# Side-chain preferences of a minibinder against CyaY

The binder covers an exposed β-sheet face of CyaY, an iron-sulfur cluster assembly protein from a Myxococcales bacterium. On this face, valines, alanines and a tryptophan lie among polar and charged side chains.

Target sequence: MDETTYYQHAKAAFRKVEEALDALGNDAVDFERAGDVLTITFPGGKKCVLNTQRPTRQLWLAADAKGWHFVLDASTGLWVDEKGTGVELYAQMSEIVRAHVGSPLSY

Starting sequence of the 80-residue minibinder: NDSNKILQRVLEILQDMMNELVEYLKENGEVSIETLRIFKRIILRIAKYLVKKYGLSKEDYELIALMTKMFFDSAEDKVQ

Structure prediction before any mutation:
Amino acid sequence: MDETTYYQHAKAAFRKVEEALDALGNDAVDFERAGDVLTITFPGGKKCVLNTQRPTRQLWLAADAKGWHFVLDASTGLWVDEKGTGVELYAQMSEIVRAHVGSPLSY
Amino acid sequence: NDSNKILQRVLEILQDMMNELVEYLKENGEVSIETLRIFKRIILRIAKYLVKKYGLSKEDYELIALMTKMFFDSAEDKVQ
Repeated sequence: MDETTYYQHAKAAFRKVEEALDALGNDAVDFERAGDVLTITFPGGKKCVLNTQRPTRQLWLAADAKGWHFVLDASTGLWVDEKGTGVELYAQMSEIVRAHVGSPLSY
Repeated sequence: NDSNKILQRVLEILQDMMNELVEYLKENGEVSIETLRIFKRIILRIAKYLVKKYGLSKEDYELIALMTKMFFDSAEDKVQ
């Protein structure tokens, strides 16, 4: 996958997560995007980071002392854990949010 | 939030440095598990310094350290 196509997909993924966070409408959850890094802040100062990894064409997620390297599955449009665990980006992000504030994201 | 903006900038800078370093090592035939682990240690020391310098939290350092470890784990997997 070329860099331009990767970046288009990565931007779409960031937008989908941001729109879901906006729709959640929970004042205890704050988020801010600076270029290739999206930072989500939960109660207690806990943070979740989603960022691009251009050389590998991945999206990286870090939260709760855990990290995932997601690869785009073009057939499903989902970003799937490179280790073959079945974890995918949008479901994992929803679970992280639910664990911190009691409500999942809706896409 | 000025704290989150500083964190995001530090993550971007360190990611750029790590990517450029690995690319340099690849171009010069110097990539190995040993060299990657040496540079991981160096990057983590730099991250700790930046956290102190800019007054970032322990949580911020833990995120930076996690992302650094994720980067070098990925790079080490490609050597094998």

Binder helix 1 runs across the target from E32 and T39 toward N51, while helix 3 extends from target K46 and K47, over V49 and A62, to W60. All structures and binding effects described here come from computation rather than experiment. Each variant is made from the incumbent, the best design so far, and compared with it.

## The two contact helices

The first variant combines K to A at position 5 with L to P at position 66. Binder K5 rests against target E32, and L66 against target A62, A65 and K66. The modelled interface deteriorates. A5 hardly reaches E32, P66 loses A62, and binder M70 and S74 leave target W60. Proline lacks the backbone NH that a helix needs and probably distorts helix 3, although its effect is not isolated.

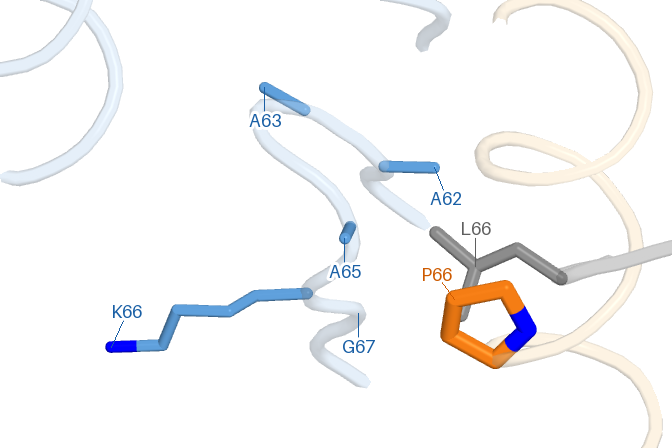
L to P at position 66 near target A62, A65 and K66, with the old side chain gray, the new one orange and target residues blue. Each close-up shows one of several predicted models, with close polar atoms joined by dashes; the text goes by what most predictions agree on, which may be fewer bonds.

Next come Q to A at position 8 and E to K at position 12. Binder Q8 touches target A34, V37 and T39, hydrogen-bonding to T39 and the backbone of E32 and V37; E12 has no stable contact. This pair makes the modelled interface deteriorate. A8 merely touches T39, while K12 meets V37 and forms a salt bridge with target D36. The new bridge apparently cannot replace what glutamine supplies.

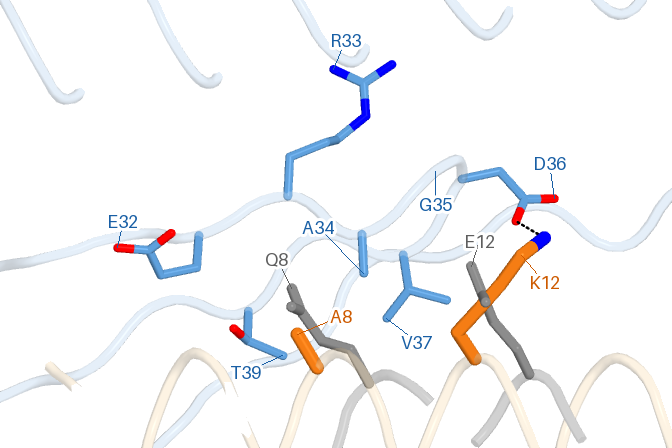
Q to A at position 8 and E to K at position 12, with target E32, D36, V37 and T39.

A single mutation, L to T at position 66, replaces the leucine lying on target A62, A65 and K66. The modelled interface improves, and T66 is carried forward. Threonine keeps the same partners. Binder E59 gains contact with target G45 and binder E62 with target A65, though E59 loses its salt bridge to target K46. A smaller, more polar residue may suit this loop-side position.

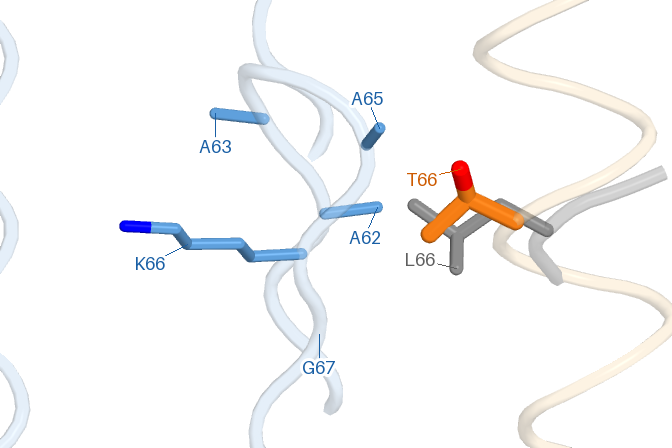
L to T at position 66, beside target A62, A65 and K66.

## Around target K47, V49 and P55

L to F at position 11 is paired with D to N at position 60. Binder L11 touches target V49, and D60 forms a salt bridge with target K47. The modelled interface deteriorates sharply. F11 still meets V49, but N60 only grazes K47. The lost charge is a likely cause, though the larger ring may contribute.

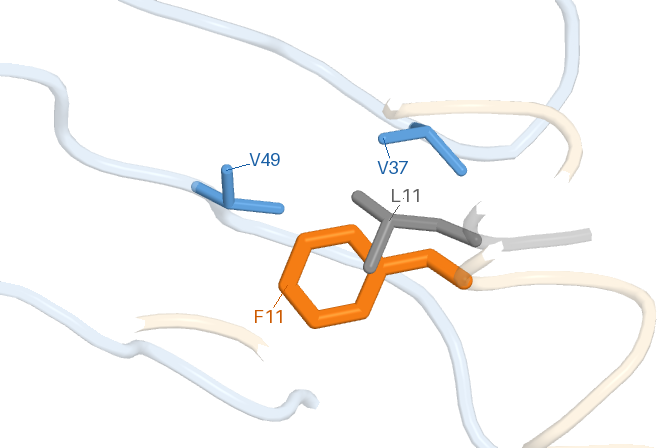
L to F at position 11, with target V37 and V49.

D to N at position 60 recurs with N to Q at position 19, changing both the partner of target K47 and a residue that brushes target P55. Again the modelled interface deteriorates greatly. Q19 settles against P55, N60 touches K47 without a salt bridge, and binder M67 leaves target W60. The shared mutation implicates the charge of D60, although neither variant tests it alone.

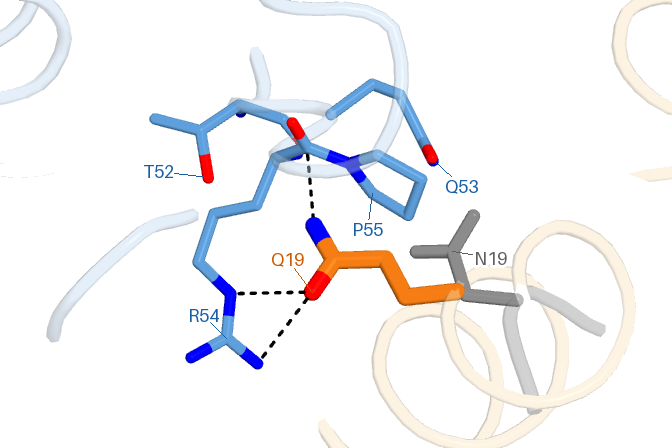
N to Q at position 19 near target Q53 and P55, with the old binder laid onto the new pose.

Another variant makes E to H at position 59 and D to Q at position 60. Binder E59 lies against target G45 and K46, beside the bridge from D60 to target K47. The deterioration of the modelled interface is large. Neither new residue can be placed reliably, so contacts offer no explanation, but removing acids beside target lysines plausibly costs electrostatic attraction.

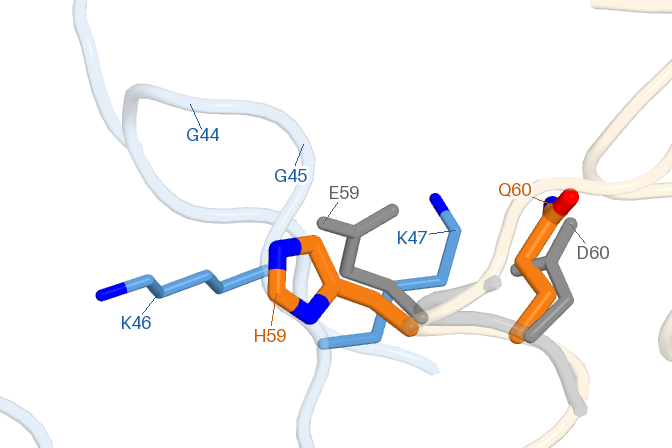
E to H at position 59 and D to Q at position 60, with target G45, K46 and K47.

## Across the exposed strands

Q to N at position 15 shortens a binder side chain that hydrogen-bonds to target N51 and Q53. The modelled interface is essentially unchanged, and the incumbent stays. N15 retains the bond to Q53, suggesting that the one to N51 is dispensable.

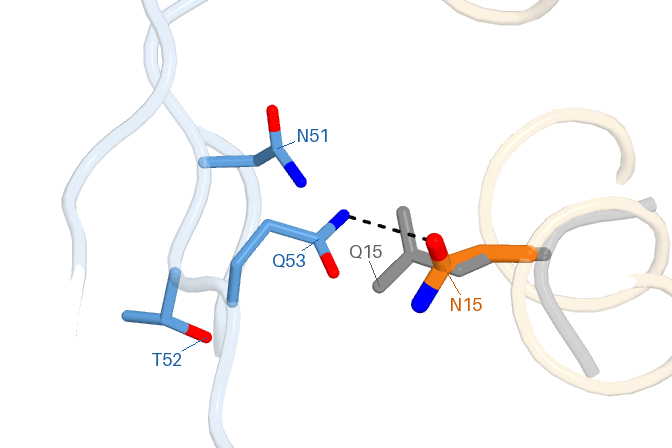
Q to N at position 15, beside target N51 and Q53.

Q to F at position 8 puts a ring in place of the amide bonded to target E32, V37 and T39. The modelled interface holds about level, so Q8 remains. F8 lies across target E32, A34, V37 and T39; binder N4 loses its hydrogen bonds, while binder M67 and M70 gain contacts. Added packing may offset the lost bonds, as alanine could hardly do.

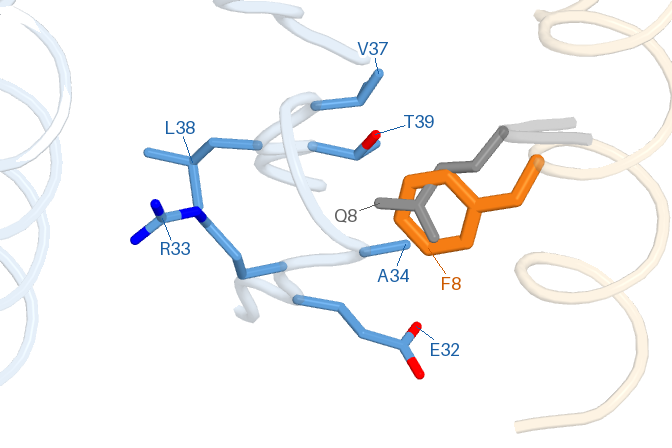
Q to F at position 8, with target E32, A34, V37 and T39.

With L to Q at position 63, the leucine seated on target V49 and A62 gives way to a polar residue. The modelled interface deteriorates. Yet Q63 keeps those partners, touches target K47 and hydrogen-bonds to the backbone of K47 and A62. The contacts alone do not explain the result; stripping water from the amide may cost more than its bonds return.

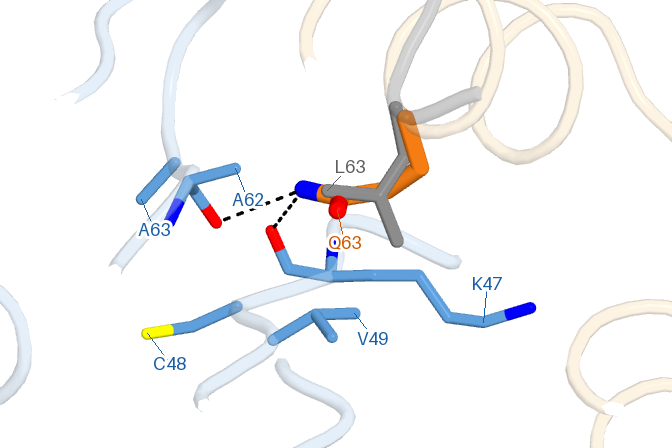
L to Q at position 63, among target K47, V49 and A62.

## Helix 1 and its polar partners

N to Q at position 4 accompanies K to M at position 5. Binder N4 hydrogen-bonds to target T41 and K47, and K5 touches target E32. Here too the modelled interface deteriorates. Q4 only skims the surface, M5 has no lasting contact, and binder Q8 loses its bond to the E32 backbone. The longer amide may be poorly placed to bond as asparagine does.

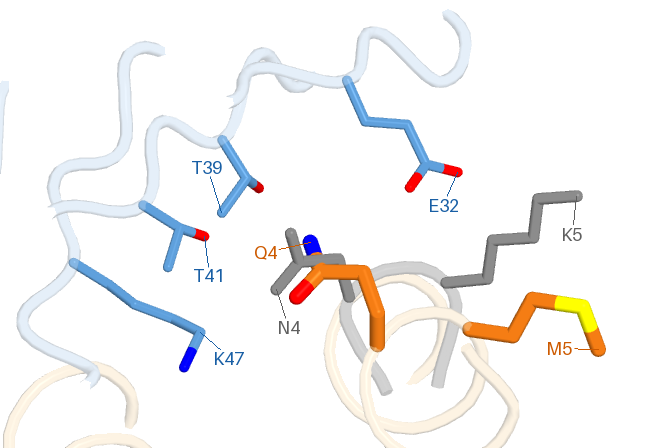
N to Q at position 4 and K to M at position 5, with target E32, T41 and K47.

L to A at position 7 and Q to S at position 15 both trim helix 1. Binder L7 is at the fringe of target T39 and K47, while Q15 bonds to target N51 and Q53. The modelled interface deteriorates severely, and the new residues have no dependable placement. Leucine might support the binder's own fold, or serine might be too short where asparagine suffices; contacts cannot decide.

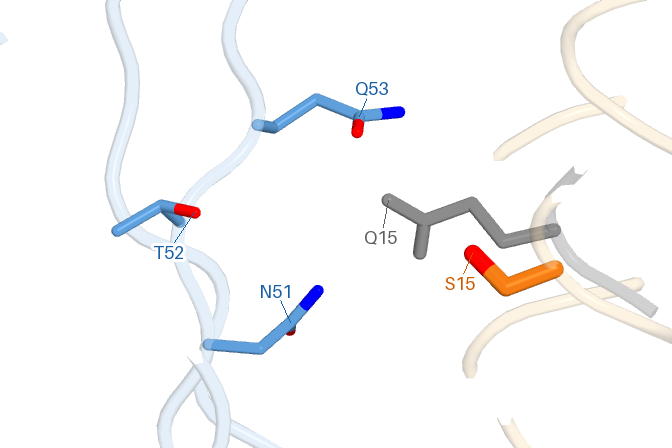
Q to S at position 15 near target N51 and Q53, with the variant laid onto the earlier design's pose.

K to R at position 5 and Q to R at position 8 alter the lysine touching target E32 and the glutamine bonded to target E32, V37 and T39. Together they improve the modelled interface, and both enter the incumbent. R8 forms a salt bridge with E32 and still covers target A34 and V37, whereas R5 has no steady partner. A long side chain ending in a positive charge seems to suit this patch, though credit belongs to the pair.

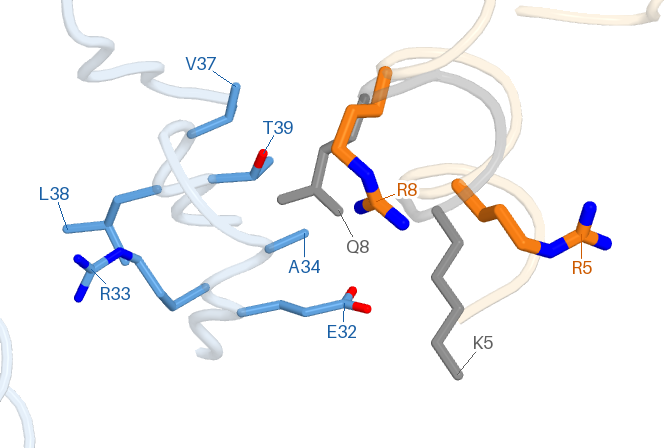
K to R at position 5 and Q to R at position 8, with target E32, A34 and V37.

In this incumbent, binder S3 hydrogen-bonds to target K47 and L7 leans on it. On making S to E at position 3 and L to E at position 7, the modelled interface deteriorates. E7 gains a salt bridge to K47, but E3 disengages and binder R8 loses target V37. Another acid may add little at a lysine already paired with binder D60.

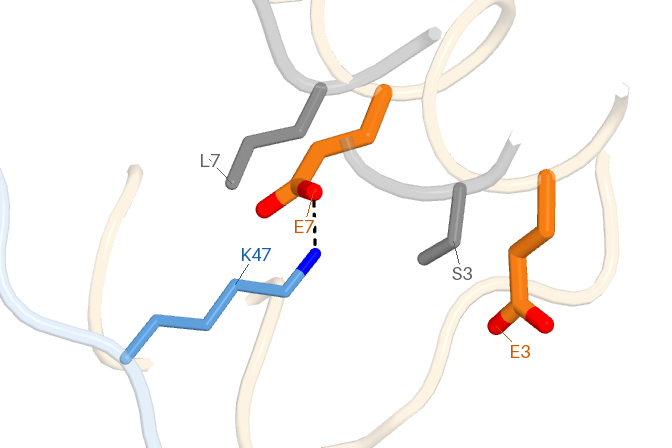
S to E at position 3 and L to E at position 7, beside target K47.

## Helix 3 and the surface around target W60

L to F at position 63 enlarges the binder residue over target V49 and A62. The modelled interface deteriorates steeply. No trustworthy pose emerges, so the cause is uncertain, but the ring is probably too bulky for this site.

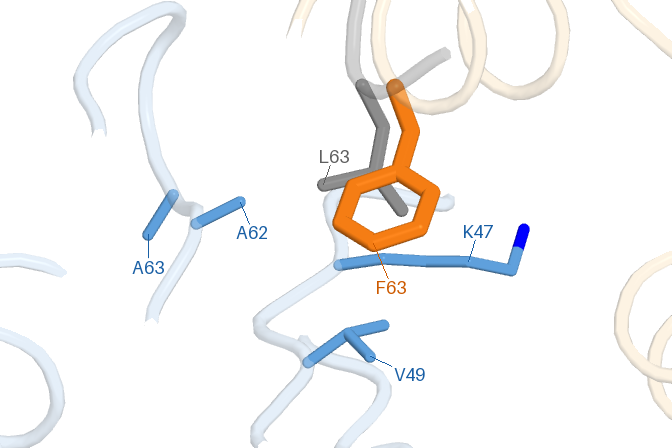
L to F at position 63, with target K47, V49 and A62.

K to Q at position 78 neutralizes a binder residue that scarcely reaches target T56. The modelled interface stays much the same, and the mutation is not kept. Q78 is similarly peripheral, which likely explains the indifference.

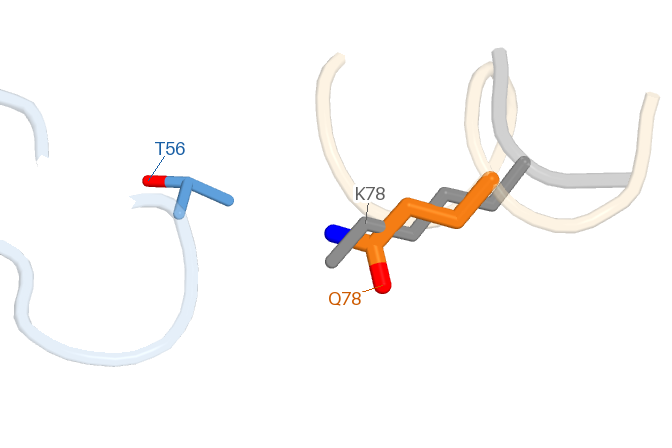
K to Q at position 78, near target T56.

L to F at position 63 returns alongside M to N at position 67. Both original residues contact target A62, and L63 also meets target V49. Once more the modelled interface deteriorates greatly, with no reliable placement of either side chain. Phenylalanine alone already causes a large decline, so the effect of N67 cannot be read.

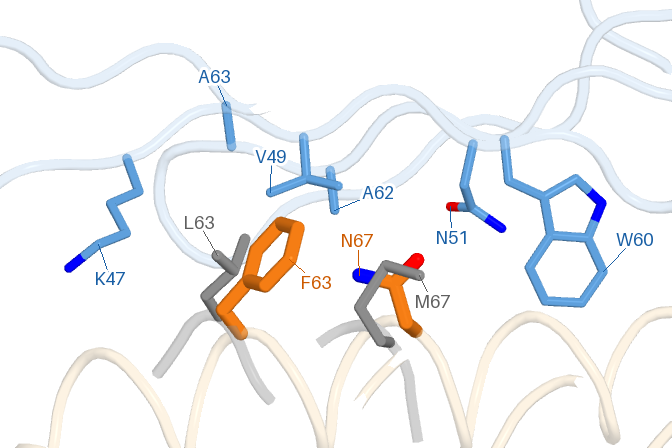
L to F at position 63 and M to N at position 67, with target V49, W60 and A62.

N to Q at position 4 is now joined by F to W at position 71. Binder N4 touches target T39 and bonds to T41 and K47, while F71 rests on target W60. The modelled interface deteriorates. W71 keeps its aromatic partner, but Q4 loses steady contact and binder S3 releases K47. As before, the extra length at position 4 is suspect, though not isolated.

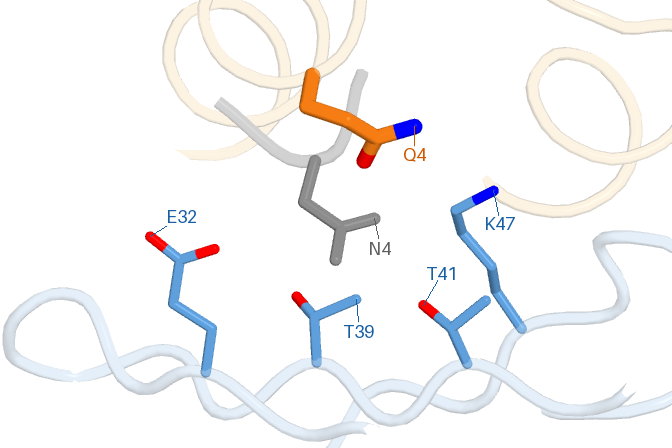
N to Q at position 4, with target T39, T41 and K47.

L to I at position 63 comes with S to Q at position 74. The leucine sits on target V49 and A62, the serine on target W60. The modelled interface improves, making this variant the incumbent. I63 keeps leucine's partners and adds target K47, while Q74 hydrogen-bonds to target Q58 and E82. Compact nonpolar packing, longer polar reach or both may be responsible.

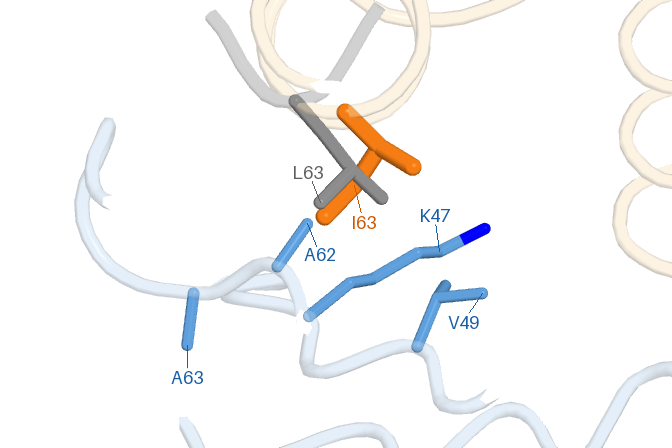
L to I at position 63, among target K47, V49 and A62.

Q to N at position 15 is combined with M to G at position 70. Binder Q15 now only brushes target N51 and Q53, whereas M70 spreads over target W60, G67, W68 and H69 and makes a backbone hydrogen bond to H69. The modelled interface deteriorates. N15 bonds to Q53, but G70 makes little contact with H69. Since N15 is neutral in an earlier background, glycine's missing side chain and flexible backbone are the likelier causes.

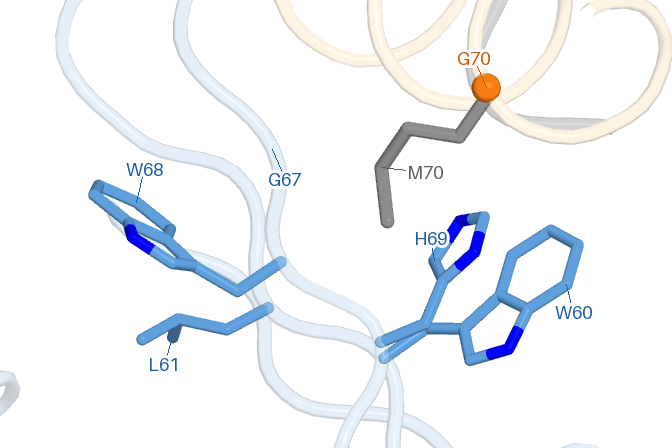
M to G at position 70, with target W60, G67, W68 and H69.

## The interface as a whole

The best design carries K to R at position 5, Q to R at position 8, L to I at position 63, L to T at position 66 and S to Q at position 74. Its modelled interface improves greatly on the starting one and is predicted with confidence.

Final sequence: NDSNRILRRVLEILQDMMNELVEYLKENGEVSIETLRIFKRIILRIAKYLVKKYGLSKEDYEIIATMTKMFFDQAEDKVQ

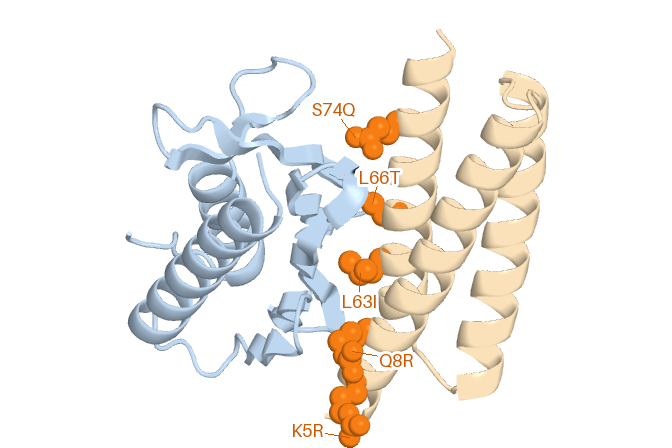
The final complex, with the target pale blue, the binder pale orange and side chains that differ from the start as orange spheres.

The predictions favor a nonpolar stripe on binder helix 3. Position 63 suits isoleucine or leucine over target V49 and A62, while binder M67, M70 and F71 cover target W60 and its surroundings. Polar residues flank the stripe: binder D60 pairs with target K47, E59 lies by target K46, and Q74 reaches target Q58 and E82. Threonine at position 66 is the only gain traced to a single mutation.

On helix 1, they favor short hydrogen-bonding residues, S3 and N4, near target K47, and a side chain at position 8 large enough to cover target A34 and V37. Arginine serves there in combination with R5, although its salt bridge to target E32 is absent from the final model. Position 15 tolerates glutamine or asparagine, and position 78 lysine or glutamine.

The predictions disfavor phenylalanine or glutamine at position 63. On the less direct evidence of paired mutations, they also argue against neutralizing binder D60, lengthening N4, placing proline at position 66, adding acids at positions 3 and 7, or cutting back the side chains at positions 7, 8 and 70.